# A nanobody against a PadR-like transcriptional regulator

The starting design was a nanobody (VHH) modelled against a PadR-like family transcriptional regulator, or possibly one domain of it.

Target sequence: MAPGLFDKISSALKEDMSQTTPMKRLISLNTYDCLWVYVLKILSEKPVHAYALRKMIEERFGFEPGMVSAYKVLYLLLQEGYVKSRESGRVTNYEITSQGKKIIEAARKFYESQAKILKK

Starting nanobody: EVQLVESGGGQVETGGSLRLSCQASGSLSSIALVAWFRQRPGKEREFVATIEIKDGIITYGSSVKGRFTISRDNAKSTVYLQMNSLKPEDTAVYYCYALSKSGESWGQGTQVTVSS

All structures and effects described here came from a prediction model and may not reflect real binding. Residues are numbered sequentially along each chain, not by an antibody scheme.

The nanobody lay along a helical stretch of the target. Its Leu33, Glu52 and Leu99 surrounded target Tyr71, while Ala32 and Lys101 met target Tyr75. Nanobody Phe37 and Tyr97 covered target Val68, and Phe47 and Thr59 covered Met67. CDR2 also reached the target's strands, and salt bridges joined nanobody Lys54 to target Glu87 and nanobody Glu104 to target Lys72.

Each step made substitutions in the nanobody and was compared with the working design, the best one up to that point.

## CDR2 and the Val68 contact

Step 1 was p.Asp55Leu + p.Ile57Gln in CDR2. Asp55 had hydrogen-bonded to target His49 and the Thr92 backbone and rested on Val91, while Ile57 lay against target His49 and Tyr51. Predicted binding was reduced, and the model could not place the variant reliably. Losing a polar partner at one position or a hydrophobic one at the other may have mattered, but the two could not be separated.

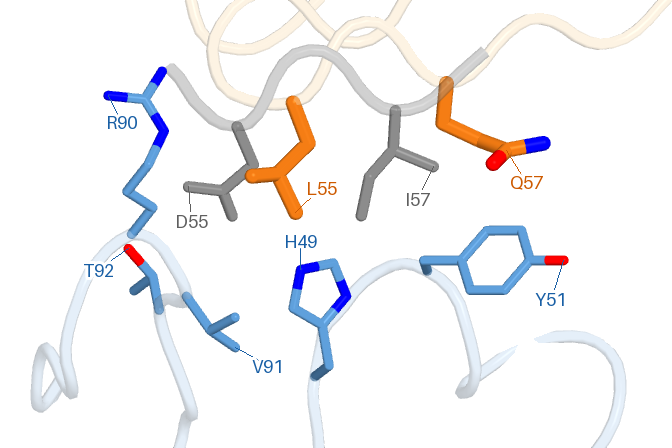
Close-up of p.Asp55Leu + p.Ile57Gln near target His49, Tyr51, Val91 and Thr92, with old side chains gray, new ones orange and target residues blue. Here and below, any dashes link polar atoms that lie close in one sampled model; the text counts only contacts that most of the models share.

Step 2, p.Glu52Arg, replaced a CDR2 glutamate that both packed against and hydrogen-bonded to target Tyr71. It was predicted to diminish binding sharply. No dependable pose emerged. Arginine is longer and oppositely charged, and probably could not reproduce the carboxylate's fit against the tyrosine.

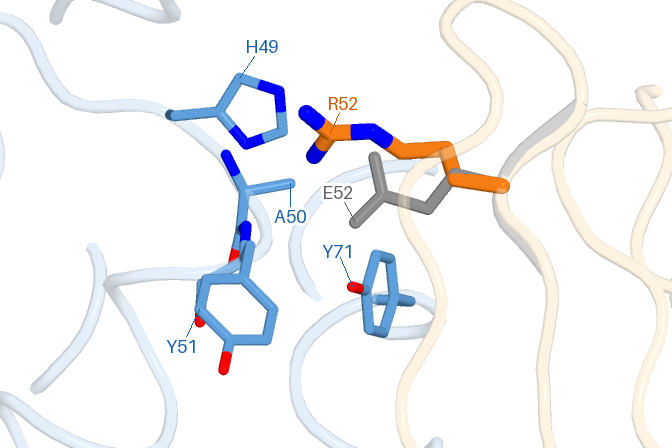
p.Glu52Arg laid onto the earlier design's pose, with target His49, Ala50, Tyr51 and Tyr71.

In step 3, p.Tyr97His changed the CDR3 ring that covered target Val68. Predicted binding was reduced, and the docking became uncertain. A smaller, more polar ring was likely a poorer cover for the valine's methyl groups.

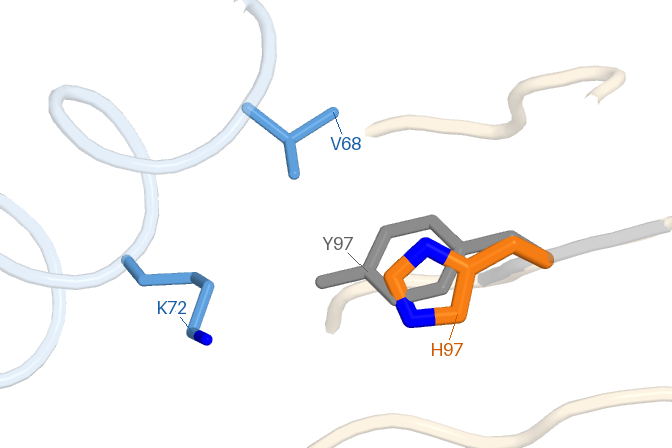
p.Tyr97His overlaid on the earlier design's pose, beside target Val68 and Lys72.

## Around target Tyr75 and Tyr71

Step 4 introduced p.Ala32Tyr in CDR1, where the alanine's methyl group had touched target Tyr75. Predicted binding was improved, and this became the working design. Tyr32 packed against the same residue, presumably offering it a broader surface with its aromatic ring.

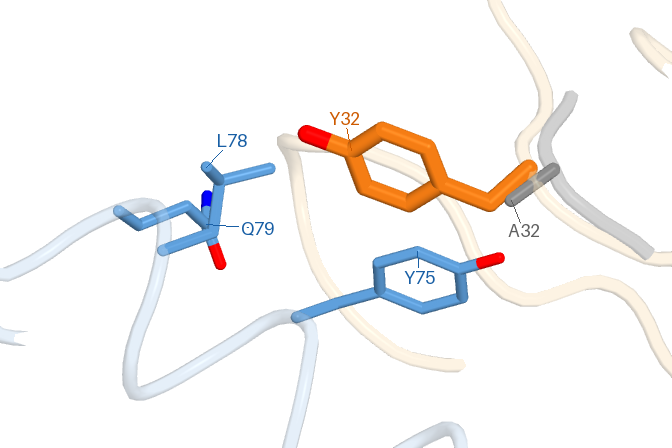
p.Ala32Tyr with target Tyr75, Leu78 and Gln79.

Step 5, p.Glu52Asp, shortened the acidic side chain that bonded to and lay against target Tyr71. The substitution was predicted to diminish binding. Asp52 kept both interactions, and nanobody Leu33 gained a contact with target Val68, so the contacts did not explain the result. The shorter reach may have made the geometry less favorable.

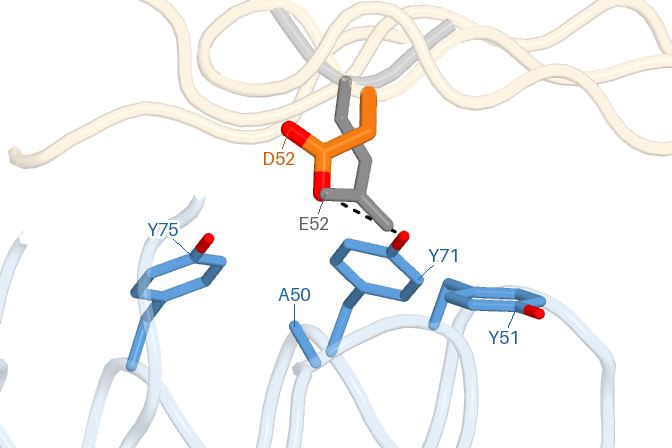
p.Glu52Asp among target Ala50, Tyr51, Tyr71 and Tyr75.

Step 6 was p.Tyr32Gly, removing the ring that rested on target Tyr75. Predicted binding was reduced. Gly32 only grazed Tyr75, and farther away nanobody Asp55 lost its contacts with target Val91 and Thr92. Together with step 4, this suggested that Tyr75 needed a substantial side chain to lean on.

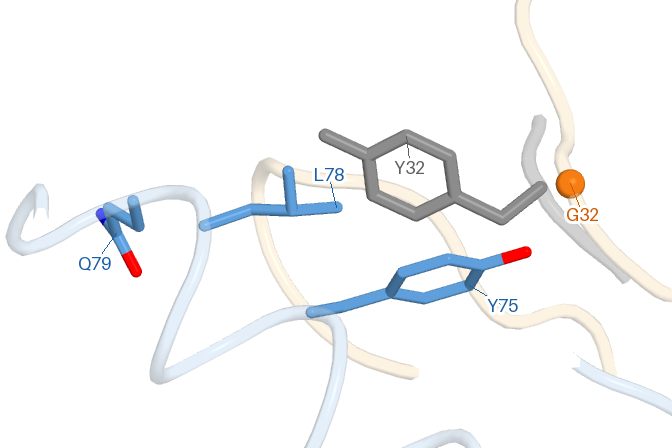
p.Tyr32Gly beside target Tyr75, Leu78 and Gln79.

## CDR2 along target Tyr51 and the strands

In step 7, p.Ile57Val trimmed one carbon from a residue packed against target Tyr51. Predicted binding was essentially unchanged, and Ile57 was retained. Val57 touched both Tyr51 and His49 of the target, while nanobody Asp55 slipped off target Val91. Either branched hydrophobic side chain seemed adequate here.

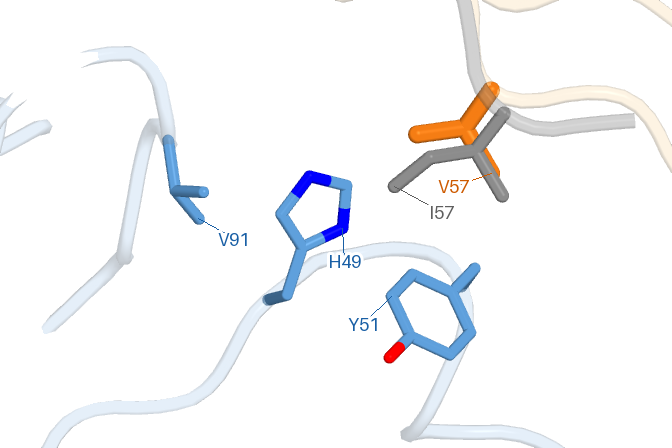
p.Ile57Val with target His49, Tyr51 and Val91.

Step 8, p.Thr59Tyr, enlarged a CDR2 residue in contact with target Met67. This was predicted to diminish binding. Tyr59 still met Met67 and also reached target Tyr51, so no lost contact accounted for the outcome. The bulky ring may have been awkward to accommodate.

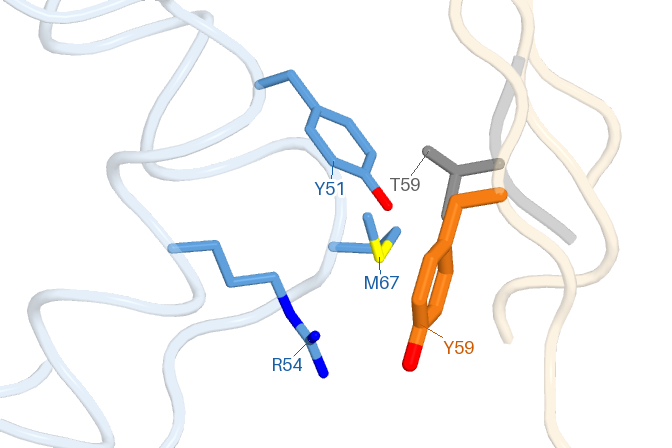
p.Thr59Tyr near target Tyr51, Arg54 and Met67.

Step 9 tested p.Asp55Thr. In the working design, Asp55 lay on target Val91 and hydrogen-bonded to both the backbone and side chain of Thr92. Predicted binding stayed about the same, and the aspartate remained. Thr55 merely brushed target Arg90 and Thr92, which suggested that those hydrogen bonds added little overall. Bonds near solvent often just replace bonds to water.

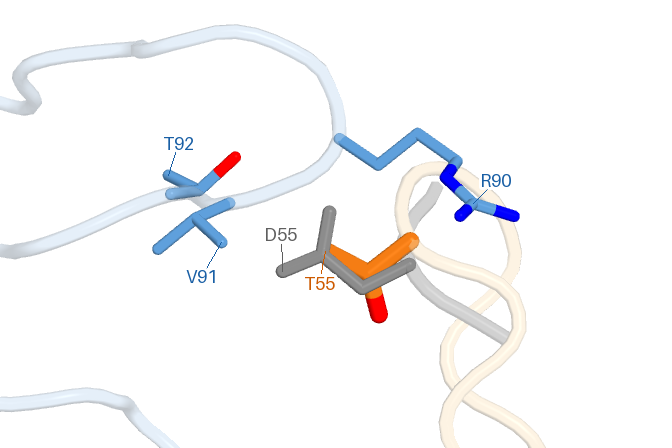
p.Asp55Thr next to target Arg90, Val91 and Thr92.

## The leucines at target Tyr71

Step 10, p.Leu33Arg, put a charged residue in place of the CDR1 leucine packed on target Tyr71. Predicted binding was greatly reduced. The model found no trustworthy arrangement of the complex. A long, positive side chain was probably hard to bury in this hydrophobic spot, particularly with target Lys72 nearby.

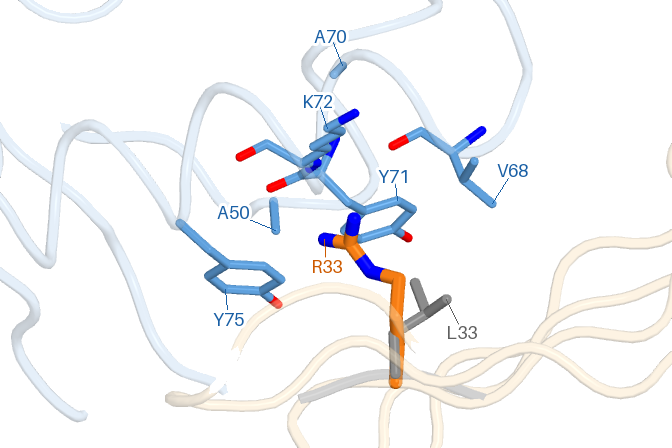
p.Leu33Arg laid onto the earlier design's pose, with target Val68, Tyr71, Lys72 and Tyr75 among the residues drawn.

Step 11 made p.Leu99Ser in CDR3, where the leucine had contacted target Tyr71, Lys72 and Tyr75. The change was predicted to diminish binding severely, and the pose was no longer well defined. Small, polar serine likely left a gap where leucine had bridged two rings and the lysine's aliphatic stem.

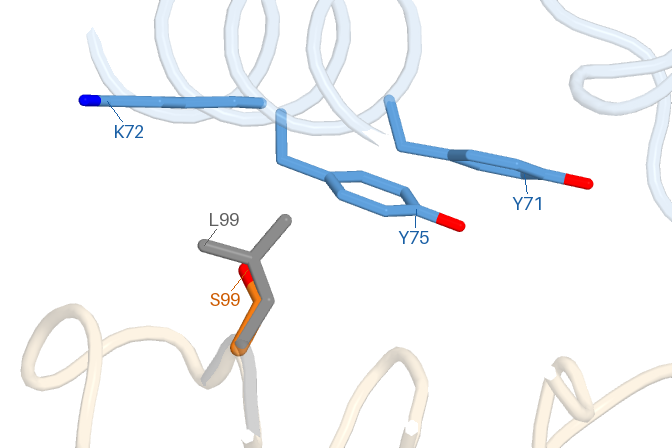
p.Leu99Ser overlaid on the earlier design's pose, facing target Tyr71, Lys72 and Tyr75.

## The loops by target Thr92 and Gln79

Step 12 combined p.Asp55Met + p.Lys101Leu. Asp55 had engaged target Val91 and Thr92, and Lys101 in CDR3 had packed on target Gln79 and hydrogen-bonded to it through its own backbone. Predicted binding was reduced. Leu101 preserved both Gln79 interactions, and Met55 lay against target Tyr51 and Val91 without bonding to Thr92. Nanobody Glu52 also lost its hydrogen bond to target Tyr71, a possible cause that could not be assigned to either substitution.

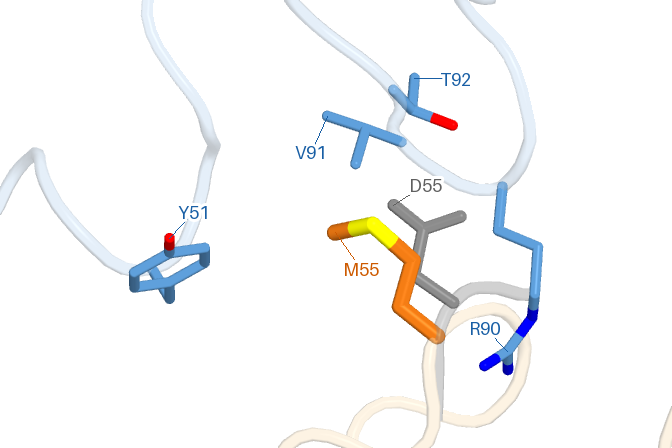
p.Asp55Met near target Tyr51, Arg90, Val91 and Thr92.

Step 13 paired p.Gly56Asn + p.Ser100Gly, in CDR2 and CDR3 respectively. Neither original residue had consistent contact with the target. The pair was predicted to boost binding, and both entered the working design. Asn56 stayed clear of the target, Gly100 only skimmed target Gln79, and nanobody Thr59 lost touch with target Met67. These contacts did not explain the gain, which may have come from altered loop shape at either position.

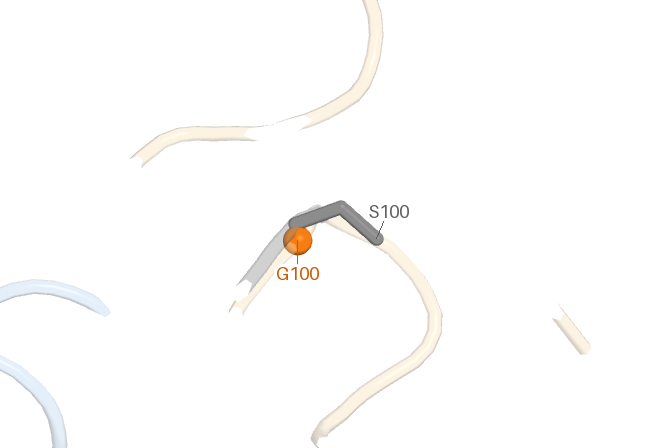
p.Ser100Gly, with no target residue close enough to be drawn.

Step 14 was p.Tyr32Trp + p.Asp55Asn, changing the ring on target Tyr75 and the acid at target Val91 and Thr92. Predicted binding was reduced. Trp32 spanned target Tyr75 and Gln79, while Asn55 made only a faint contact with target Arg90. Threonine had shed the same strand contacts at no evident cost, so their loss was an incomplete explanation. Tryptophan may have been too large, but it was not tested alone.

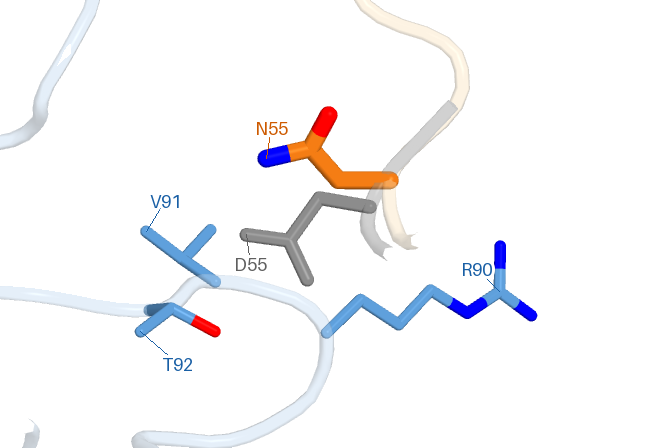
p.Asp55Asn beside target Arg90, Val91 and Thr92.

## The CDR2 face toward target Tyr71

In step 15, p.Thr50Leu replaced a CDR2 threonine that had no persistent target contact. Predicted binding was improved, and the leucine joined the working design. Leu50 packed against target Tyr71. Its longer, nonpolar side chain probably filled space beside the ring that threonine could not reach.

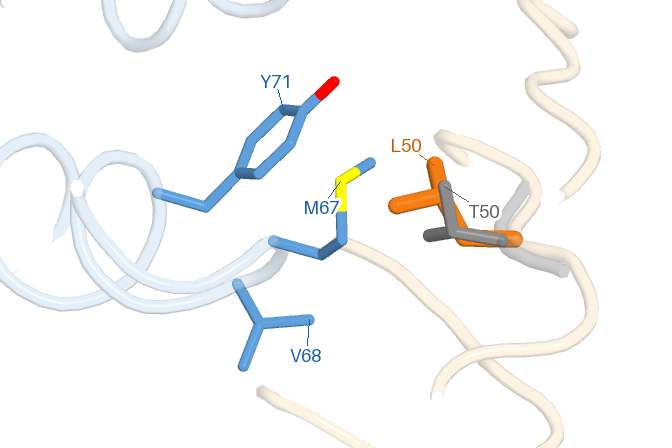
p.Thr50Leu with target Met67, Val68 and Tyr71.

Step 16 combined p.Glu52Asp + p.Gly100Ser. Glu52 had supplied packing and a hydrogen bond to target Tyr71, while Gly100 lay at the fringe of target Gln79. Together they were predicted to diminish binding. Asp52 lost the hydrogen bond and only brushed target His49, Tyr71 and Tyr75, and Ser100 remained marginal to Gln79. Aspartate alone had been unfavorable in step 5, making it a likely contributor, though serine could also have played a part.

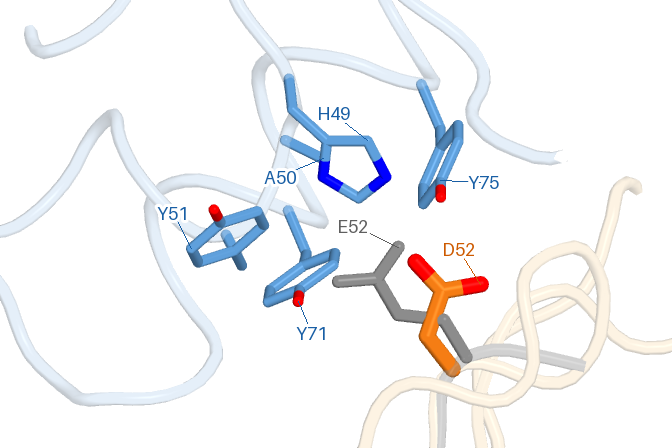
p.Glu52Asp near target His49, Tyr51, Tyr71 and Tyr75.

## The resulting interface

The best design was the one from step 15, carrying p.Ala32Tyr + p.Thr50Leu + p.Gly56Asn + p.Ser100Gly. Its predicted binding was greatly improved over the start, and confidence in the modelled interface was moderate.

Final nanobody: EVQLVESGGGQVETGGSLRLSCQASGSLSSIYLVAWFRQRPGKEREFVALIEIKDNIITYGSSVKGRFTISRDNAKSTVYLQMNSLKPEDTAVYYCYALGKSGESWGQGTQVTVSS

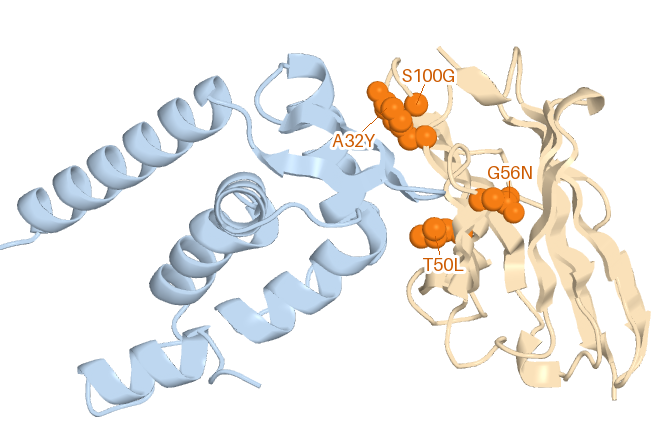
The whole final complex, with the target pale blue, the nanobody pale orange and side chains that differ from the start as orange spheres.

## What the predictions favored against this target

The predictions favored hydrophobic and aromatic cover for the target's helical face. Target Tyr71 was central, best served by nanobody leucines at 33, 50 and 99 and a full-length glutamate at 52. Target Tyr75 favored tyrosine at nanobody position 32 over alanine or glycine, and target Val68 favored tyrosine at 97 over histidine. The framework phenylalanines and both salt bridges persisted but were never varied.

The edge was more tolerant, accepting isoleucine or valine at nanobody position 57 and aspartate or threonine at 55. Asn56 and Gly100 were supported only as a pair.

The predictions argued most strongly against arginine at nanobody positions 33 or 52 and serine at 99. They also disfavored aspartate at 52, tyrosine at 59, and every combination that placed leucine, methionine or asparagine at 55. Extra contacts did not by themselves improve predicted binding, and the clearest gains came from closer packing on the target's Tyr71 and Tyr75.